Client: A tryptophan sits on a strand of my target, beside a helical patch. The target is a Streptomyces plasmid stabilization protein, and the binder is a nanobody.

Target: MTWQVVWEPAALNAAVGHLKGDPHSVDALLRAADQLAENERPEGSRAWGAEHRRLHHGPWRILYRVDPDTRTVHIEHVGRTGA

Starting binder: EVQLLESGGGEVQPGGSLRLSCAASGFTGSSLLNHWYRQAPGKQREWVSTIAYLGVIDYASSVKGRFTISRDNAKNTLYLQMSSLRAEDTAVYYCAKVTYDPDDFTLRRYWGQGTLVTVKP

Here is the predicted structure of the unmutated complex.
């Protein structure tokens, strides 16, 4: 039941870009993404086209692609709402 | 084998000081976040401080001005200098590390086993 969670470099760079302002909130984002390893469809997520899902966690939005063939979740974009 | 090992806990009187250490070994990948957390008896684990990639530092409001996080990259060691200690600082202190492996694009979170700090009344 475990998915591999991988971070596209652009998504990681976006998350790291918020470290100067709020490293604790960035860690919360990383924890939320890590939970996708156990459940690729957590509460707060919804489908976004055929292969993608969008997860909201606090001020964060995570766009990720689910690849069942490799059992991998690809974190493709993160953003901060209300910032 | 990946390990985080805390040390430096002990008993201290109010107003006293302690320095905690967290020795890291067996890690590959880049260190993004290094944290101190603490857990008092019967309470949830709470965040204390973070030193992040590029040296960005933040503290919980309850410890700001009294605690100082630092690291020595040559020794792979994270520190927490605690000053002006109070009874409410009594807790087991844990270090945690988040790493990124650029070879497989994964993040991993590691926890130490904790070191007890007791501030005597």
């Amino acid at each position: 039941m475990t998915w591999q969670v991988v971070w596209e470099p652009a998504a990681l760079n976006a998350a790291v870009g918020h470290l100067k302002g709020d490293p604790h909130s960035v860690d919360a984002l990383l924890r939320a993404a890590d939970q996708l390893a156990e459940n690729e469809r957590p509460e707060g997520s919804r489908a976004w086209g055929a292969e993608h899902r969008r997860l909201h966690h606090g001020p964060w939005r995570i766009l990720y692609r689910v690849d069942p063939d490799t059992r991998t979740v690809h974190i493709e974009h993160v953003g901060r709402t209300g910032a | 084998e990946v390990q985080l090992l805390e040390s430096g806990g002990g008993e201290v009187q109010p107003g006293g000081s302690l320095r905690l250490s967290c020795a890291a070994s067996g890690f590959t990948g880049s260190s993004l976040l290094n944290h101190w957390y603490r857990q008092a008896p019967g309470k949830q684990r709470e965040w204390v401080s973070t030193i992040a990639y590029l040296g960005v530092i933040d503290y919980a409001s309850s410890v700001k001005g009294r605690f100082t996080i630092s690291r020595d990259n040559a020794k792979n060691t994270l520190y927490l200098q605690m000053s002006s200690l109070r009874a409410e600082d009594t807790a087991v202190y844990y270090c945690a590390k988040v790493t990124y492996d650029p070879d497989d694009f994964t993040l991993r979170r590691y926890w130490g086993q904790g070191t007890l700090v007791t501030v005597k009344p």

Consultant: The structures and binding effects here are a prediction model's informed guesses, not measurements. Numbering runs sequentially along each chain, without an antibody scheme. The binder's CDR3 lies against that tryptophan, target Trp7, while CDR2 covers target Leu19 to Pro23 and CDR1 meets target Asp27. Each step edits the baseline, meaning the best binder so far.

Client: Binder Asp58 in CDR2 rests on target Pro23, near the like-charged Asp22, and binder Tyr100 in CDR3 touches target Leu12. Does D58N with Y100H give better affinity than the baseline has?

Consultant: No, predicted affinity is poorer, so the starting binder stays. The variant has no reliable pose, and I cannot tell which edit is responsible.

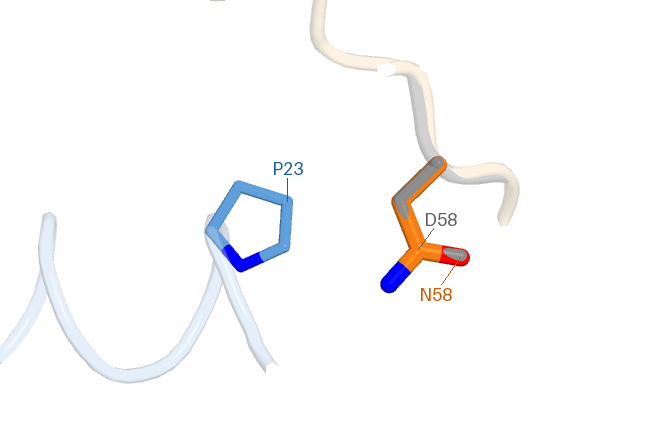
D58N laid onto the earlier design's pose near target Pro23, with the old side chain gray, the new one orange and the target blue. Each close-up shows one of several predicted models, with close polar atoms joined by dashes; some don't hold up in repeat predictions, and the text doesn't count them.

Client: Binder Val56 in CDR2 touches target Leu19, Lys20 and Pro23. Binder Phe105 in CDR3 lies on target Val6 and shares a backbone hydrogen bond with Trp7. Assume V56I and F105L are introduced. Is binding predicted to drop?

Consultant: No, it's predicted to rise, and both edits enter the baseline. Each new residue keeps the same partners. A better hydrophobic fit is plausible, though it could come from either position.

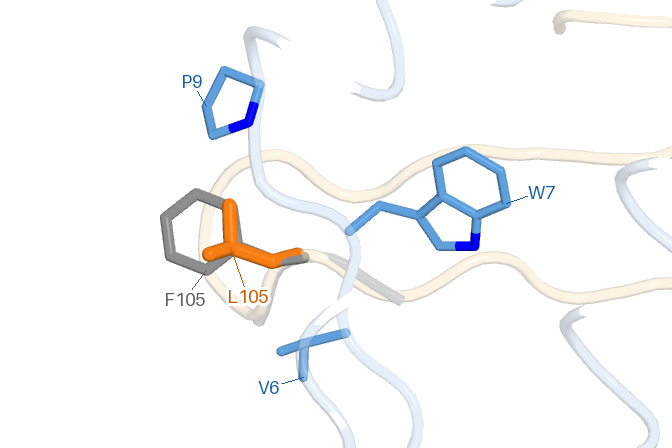
F105L beside target Val6, Trp7 and Pro9.

Client: Binder Thr106 in CDR3 only grazes target Gln4, Val5 and Val6. What happens to binding with T106I?

Consultant: It probably improves, so the edit is kept. Ile106 settles against target Gln4, presumably because the larger nonpolar side chain covers more of the strand.

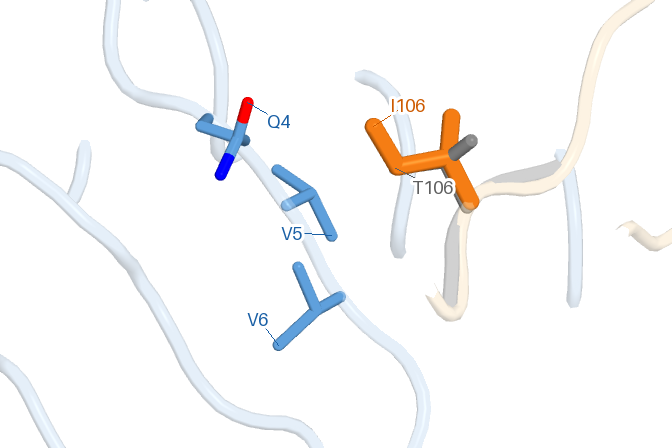
T106I along target Gln4, Val5 and Val6.

Client: Binder Leu54 in CDR2 has no lasting contact with the target. Where does L54D land relative to the baseline?

Consultant: Far below it in the predictions, so leucine stays. No dependable pose emerges to explain why. Perhaps, among its present neighbours, a carboxylate loses water without gaining a partner.

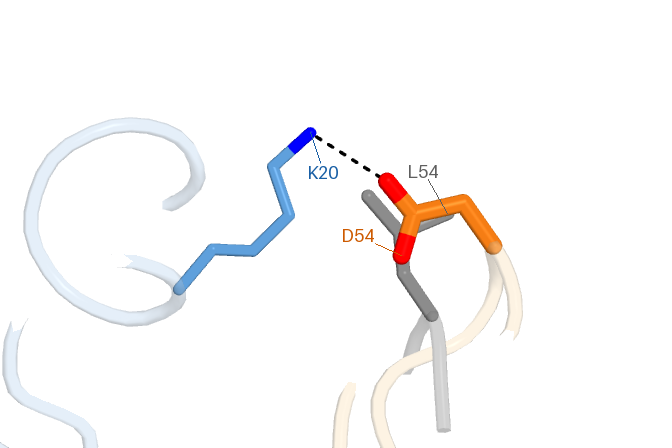
L54D near target Lys20.

Client: Binder Leu107 in CDR3 sits against target Trp7 and Leu30. Is L107I worth synthesizing for tighter binding?

Consultant: Yes, it is predicted to bind better and becomes the baseline. Ile107 touches the same residues. Branching closer to the backbone may suit this space between strand and helix.

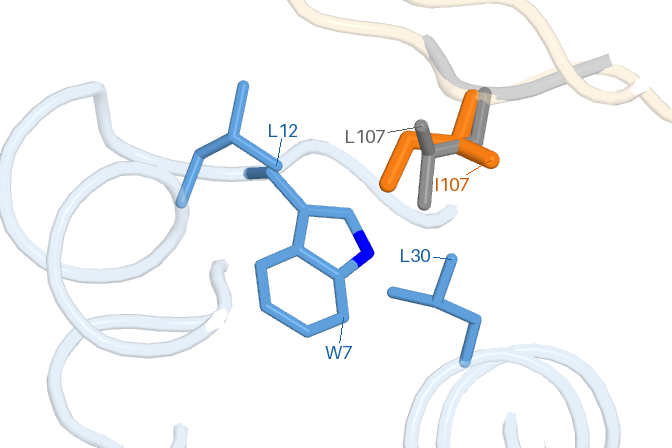
L107I among target Trp7, Leu12 and Leu30.

Client: On this baseline, binder Leu54 still lacks a steady partner. Rate L54D here: helps, hurts, or neutral?

Consultant: It is predicted to hurt badly and is left out. The pose is again uncertain, and the change in CDR3 apparently does nothing to accommodate this aspartate.

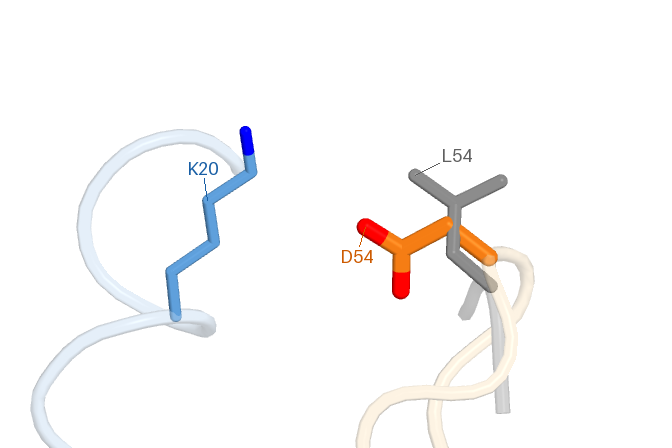
L54D with target Lys20 alongside.

Client: Binder Leu105 now touches target Pro9 and keeps its backbone bond to Trp7. Does L105W give better affinity?

Consultant: No, computed affinity is poorer, so Leu105 remains. The tryptophan keeps the bond and spreads over target Val6, Trp7 and Pro9. Wider contact need not mean better fit, and the bulky ring may sit awkwardly.

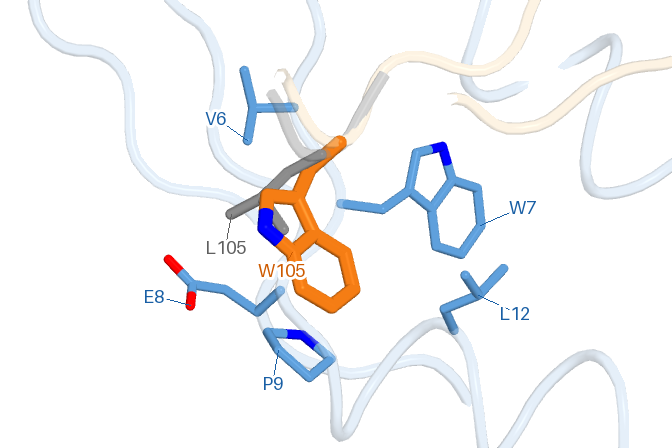
L105W beside target Val6, Trp7, Glu8, Pro9 and Leu12.

Client: Binder Tyr100 and Leu105 both hydrogen-bond to the backbone of target Trp7, and touch target Leu12 and Pro9 respectively. Suppose Y100H and L105P go in. Is binding predicted to drop?

Consultant: Yes, it's predicted to drop steeply, and neither is kept. The variant cannot be placed with confidence. Proline has no backbone NH to donate and histidine lacks tyrosine's reach, so either could disturb the bonds to the strand.

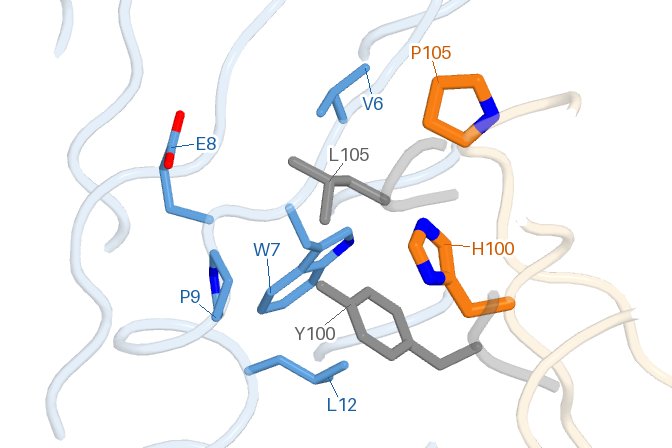
L105P and Y100H near target Val6, Trp7, Pro9 and Leu12.

Client: Binder Ile106 rests on target Gln4. Binder Arg109 in CDR3 forms a salt bridge with target Asp27 and lies against the like-charged Arg31. What happens with I106L and R109Q?

Consultant: Predicted binding deteriorates sharply, and the baseline holds. Leu106 still reaches target Gln4 and binder Leu105 gains target Val6, but Gln109 has no steady contact. The lost salt bridge is the likelier cause, although the edits are not separated.

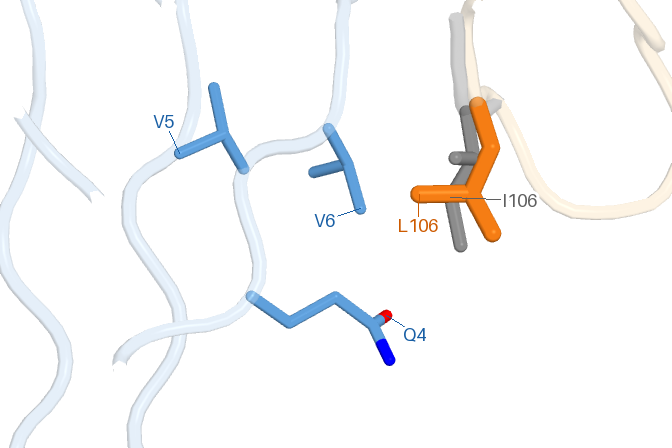
I106L along target Gln4, Val5 and Val6.

Client: Binder Asp58 leans on target Pro23. Where does D58S land?

Consultant: On par in the predictions, so Asp58 stays. Serine also touches target Pro23, which suggests this contact needs no negative charge.

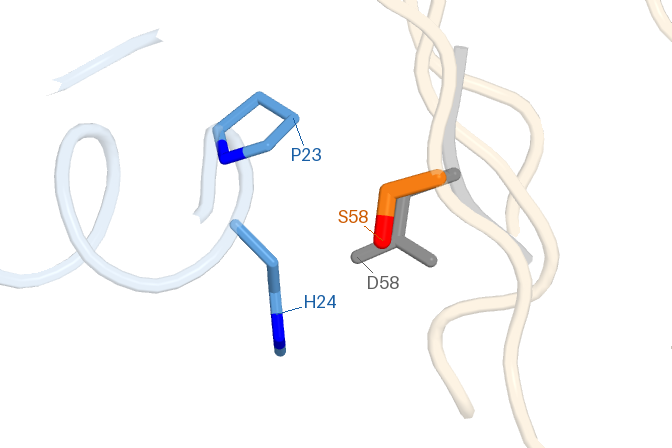
D58S beside target Pro23 and His24.

Client: Binder Asp104 in CDR3 just brushes target Val6. Is D104S worth making if I want tighter binding?

Consultant: Probably not; modelled binding looks unchanged, and the baseline stands. Serine makes the same glancing contact, so it seems to gain or lose little.

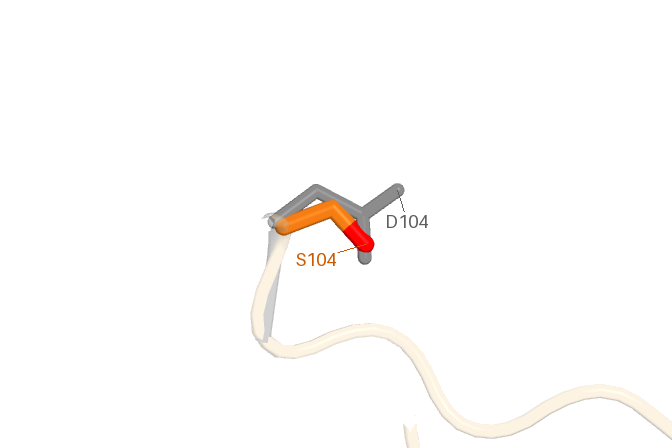
D104S, with no target residue close enough to draw.

Client: Binder Val98 in CDR3 hardly reaches target Asp27 and Leu30. Does V98Y help, hurt, or make no difference?

Consultant: It is expected to hurt greatly, so valine stays. Tyr98 hydrogen-bonds to target Asp27 and presses on Leu30, but binder Arg109 loses its salt bridge. The ring seems to displace an interaction worth more than those it adds.

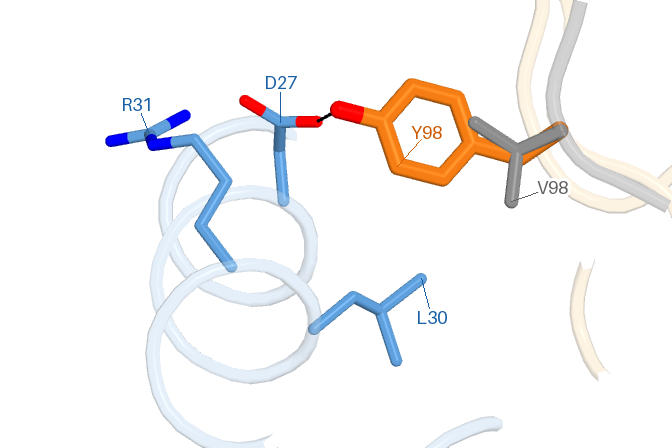
V98Y facing target Asp27, Leu30 and Arg31.

Client: Binder Leu105 meets target Trp7 and Pro9, while binder Arg109 pairs with target Asp27 beside Arg31. Does L105F with R109N improve affinity?

Consultant: No, predicted affinity is far poorer, and both are dropped. There is no trustworthy pose. Asparagine is short and neutral and cannot form the salt bridge, but the phenylalanine may contribute too.

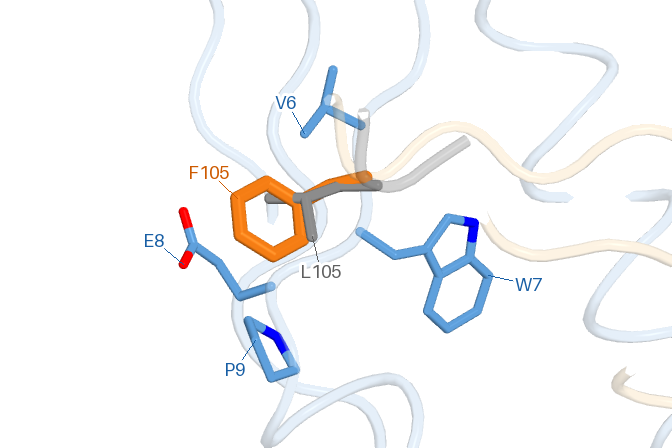
L105F beside target Val6, Trp7, Glu8 and Pro9.

Client: Assume V98E replaces binder Val98, with its faint contact to target Asp27 and Leu30. Is binding predicted to fall?

Consultant: Yes, a large fall is predicted, so Val98 remains. Glu98 reaches target Leu30, and binder Leu105 picks up target Val6, but the new carboxylate sits near target Asp27. Repulsion is the likely cost. Like tyrosine, glutamate may also be too long for this spot.

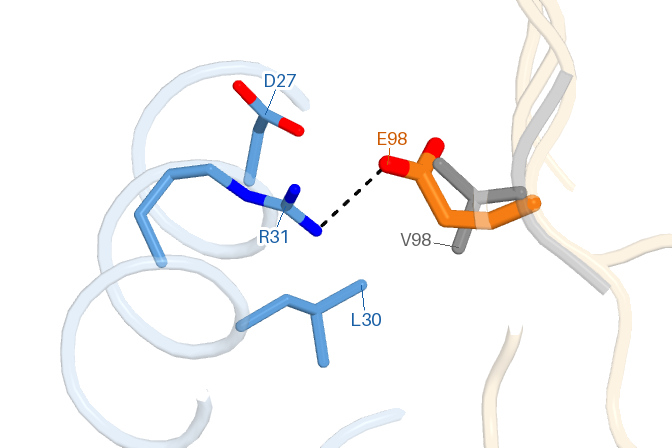
V98E facing target Asp27, Leu30 and Arg31.

Client: Binder Ser30 in CDR1 has no consistent target contact, and binder Asp104 skims target Val6. What happens with S30I and D104T?

Consultant: Binding is expected to improve, and both join the baseline. Ile30 still has no partner and Thr104 still only skims, so their contacts don't explain it. Binder Leu105 gains packing against target Val6 and Trp7, hinting at an indirect effect on the loop from either edit.

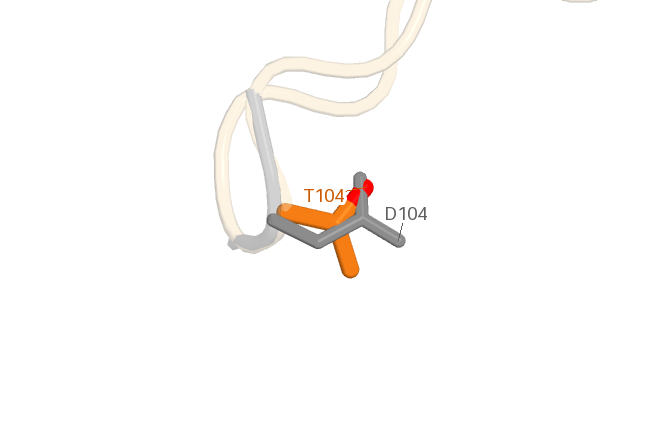
D104T, with no target residue within drawing range.

Client: Binder Leu54 has no firm contact, while binder Ile56 covers target Leu19, Lys20 and Pro23. Where does L54D with I56S land?

Consultant: Above the baseline in the predictions, so both carry forward. Asp54 lies on target Leu19 and hydrogen-bonds to the Lys20 backbone. Ser56 bonds to the backbone of target Leu19 and touches Pro23, while binder Tyr53 loses target Val16. Since L54D fares badly beside Ile56, the smaller serine may let the loop approach and give the aspartate a partner. Serine is not tried alone, though, and the baseline also differs at positions 30 and 104.

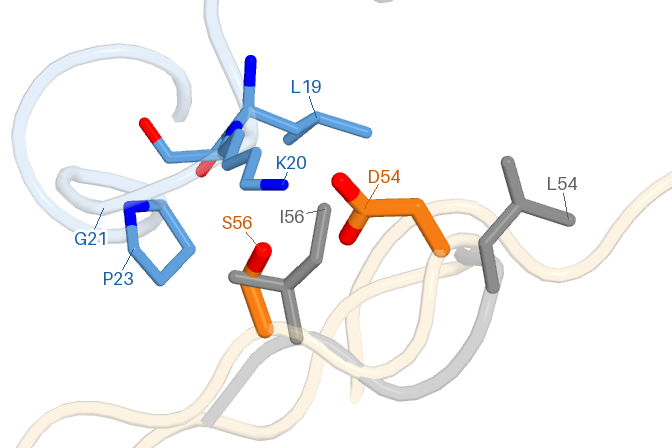
I56S and L54D against target Leu19, Lys20, Gly21 and Pro23.

Client: Binder Asp58 sits on target Pro23, close to the negative Asp22. Is D58H worth synthesizing?

Consultant: No, it is predicted to bind much worse, and Asp58 stays. His58 still touches target Pro23, but binder Asp54 loses its packing against target Leu19, as does binder Ser56 against target Pro23. The ring may lever CDR2 away, outweighing any relief from repulsion.

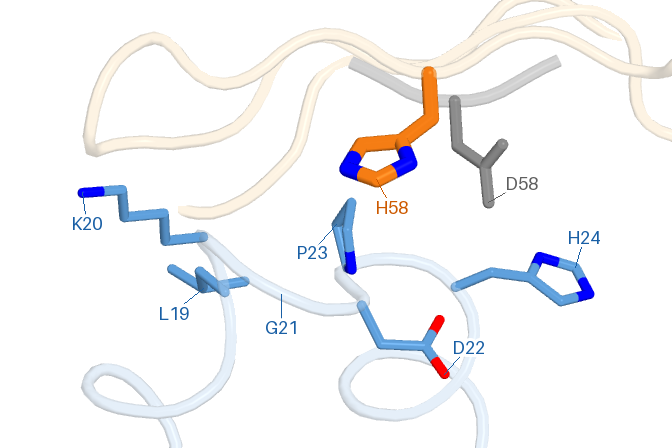
D58H near the target stretch from Leu19 to His24.

Client: Binder His35 in CDR1 touches target Asp27 and hydrogen-bonds to it. How would you rate H35Y?

Consultant: It hurts predicted binding and is not kept. Tyr35 bonds to target Arg31 instead, and binder Arg109 gains a salt bridge with target Asp34. Apparently neither makes up for histidine's hold on target Asp27.

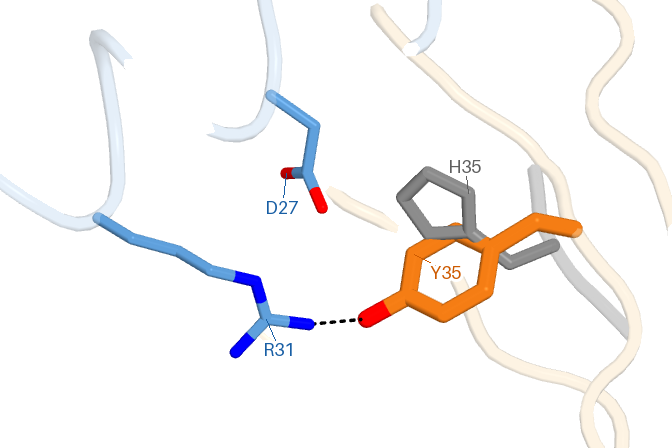
H35Y near target Asp27 and Arg31.

Client: Binder Ile107 nestles against target Trp7 and Leu30. Does I107W give better affinity than the baseline has?

Consultant: No, modelled affinity is far poorer, so isoleucine stays. Trp107 keeps those partners and extends to target Arg31 and Asp34. It is probably too large for the space and crowds the charged residues nearby.

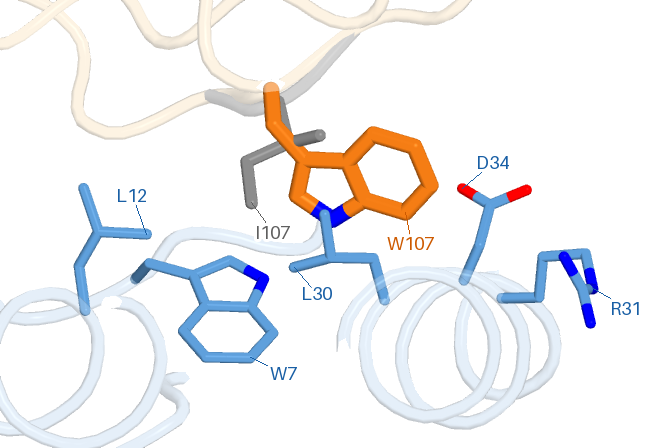
I107W among target Trp7, Leu12, Leu30, Arg31 and Asp34.

Client: Which design comes out best overall?

Consultant: The one carrying S30I, L54D, V56S, D104T, F105L, T106I and L107I relative to the start. It is predicted to bind far better than the starting binder, with a confidently modelled interface.

Best binder: EVQLLESGGGEVQPGGSLRLSCAASGFTGISLLNHWYRQAPGKQREWVSTIAYDGSIDYASSVKGRFTISRDNAKNTLYLQMSSLRAEDTAVYYCAKVTYDPDTLIIRRYWGQGTLVTVKP

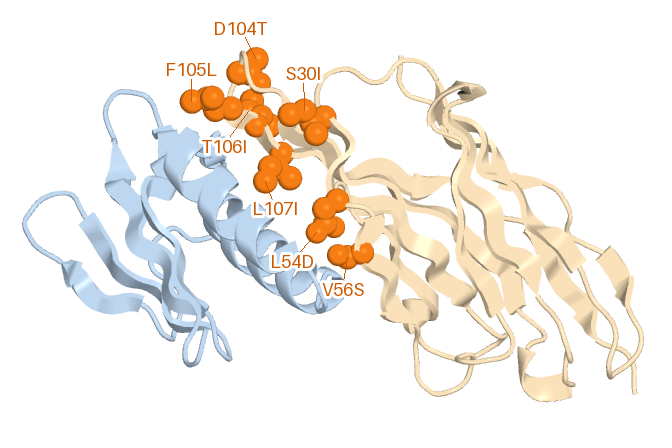
The whole final complex, with the target pale blue, the binder pale orange and the side chains that differ from the start as orange spheres.

Client: So what does this target want from a binder?

Consultant: Along the target's strand, the predictions favor medium-sized aliphatic side chains: binder Leu105 over target Val6, Trp7 and Pro9, binder Ile106 on target Gln4, and binder Ile107 between target Trp7 and Leu30. They also favor keeping the hydrogen bonds from binder Tyr100 and Leu105 to the backbone of target Trp7.

At target Asp27, they favor a hydrogen bond from binder His35 and a salt bridge from binder Arg109, with the small Val98 alongside. The case for Tyr100 and Arg109 rests largely on paired edits. In CDR2, they favor Asp54 together with Ser56 against the backbone of target Leu19 and Lys20, plus a compact aspartate or serine at 58. Binder Ile30 and Thr104 are favored as a pair, for unclear reasons.

They argue against tryptophan at binder positions 105 or 107, tyrosine at 35 or 98, histidine at 58, glutamate facing target Asp27, and binder Asp54 while isoleucine occupies 56.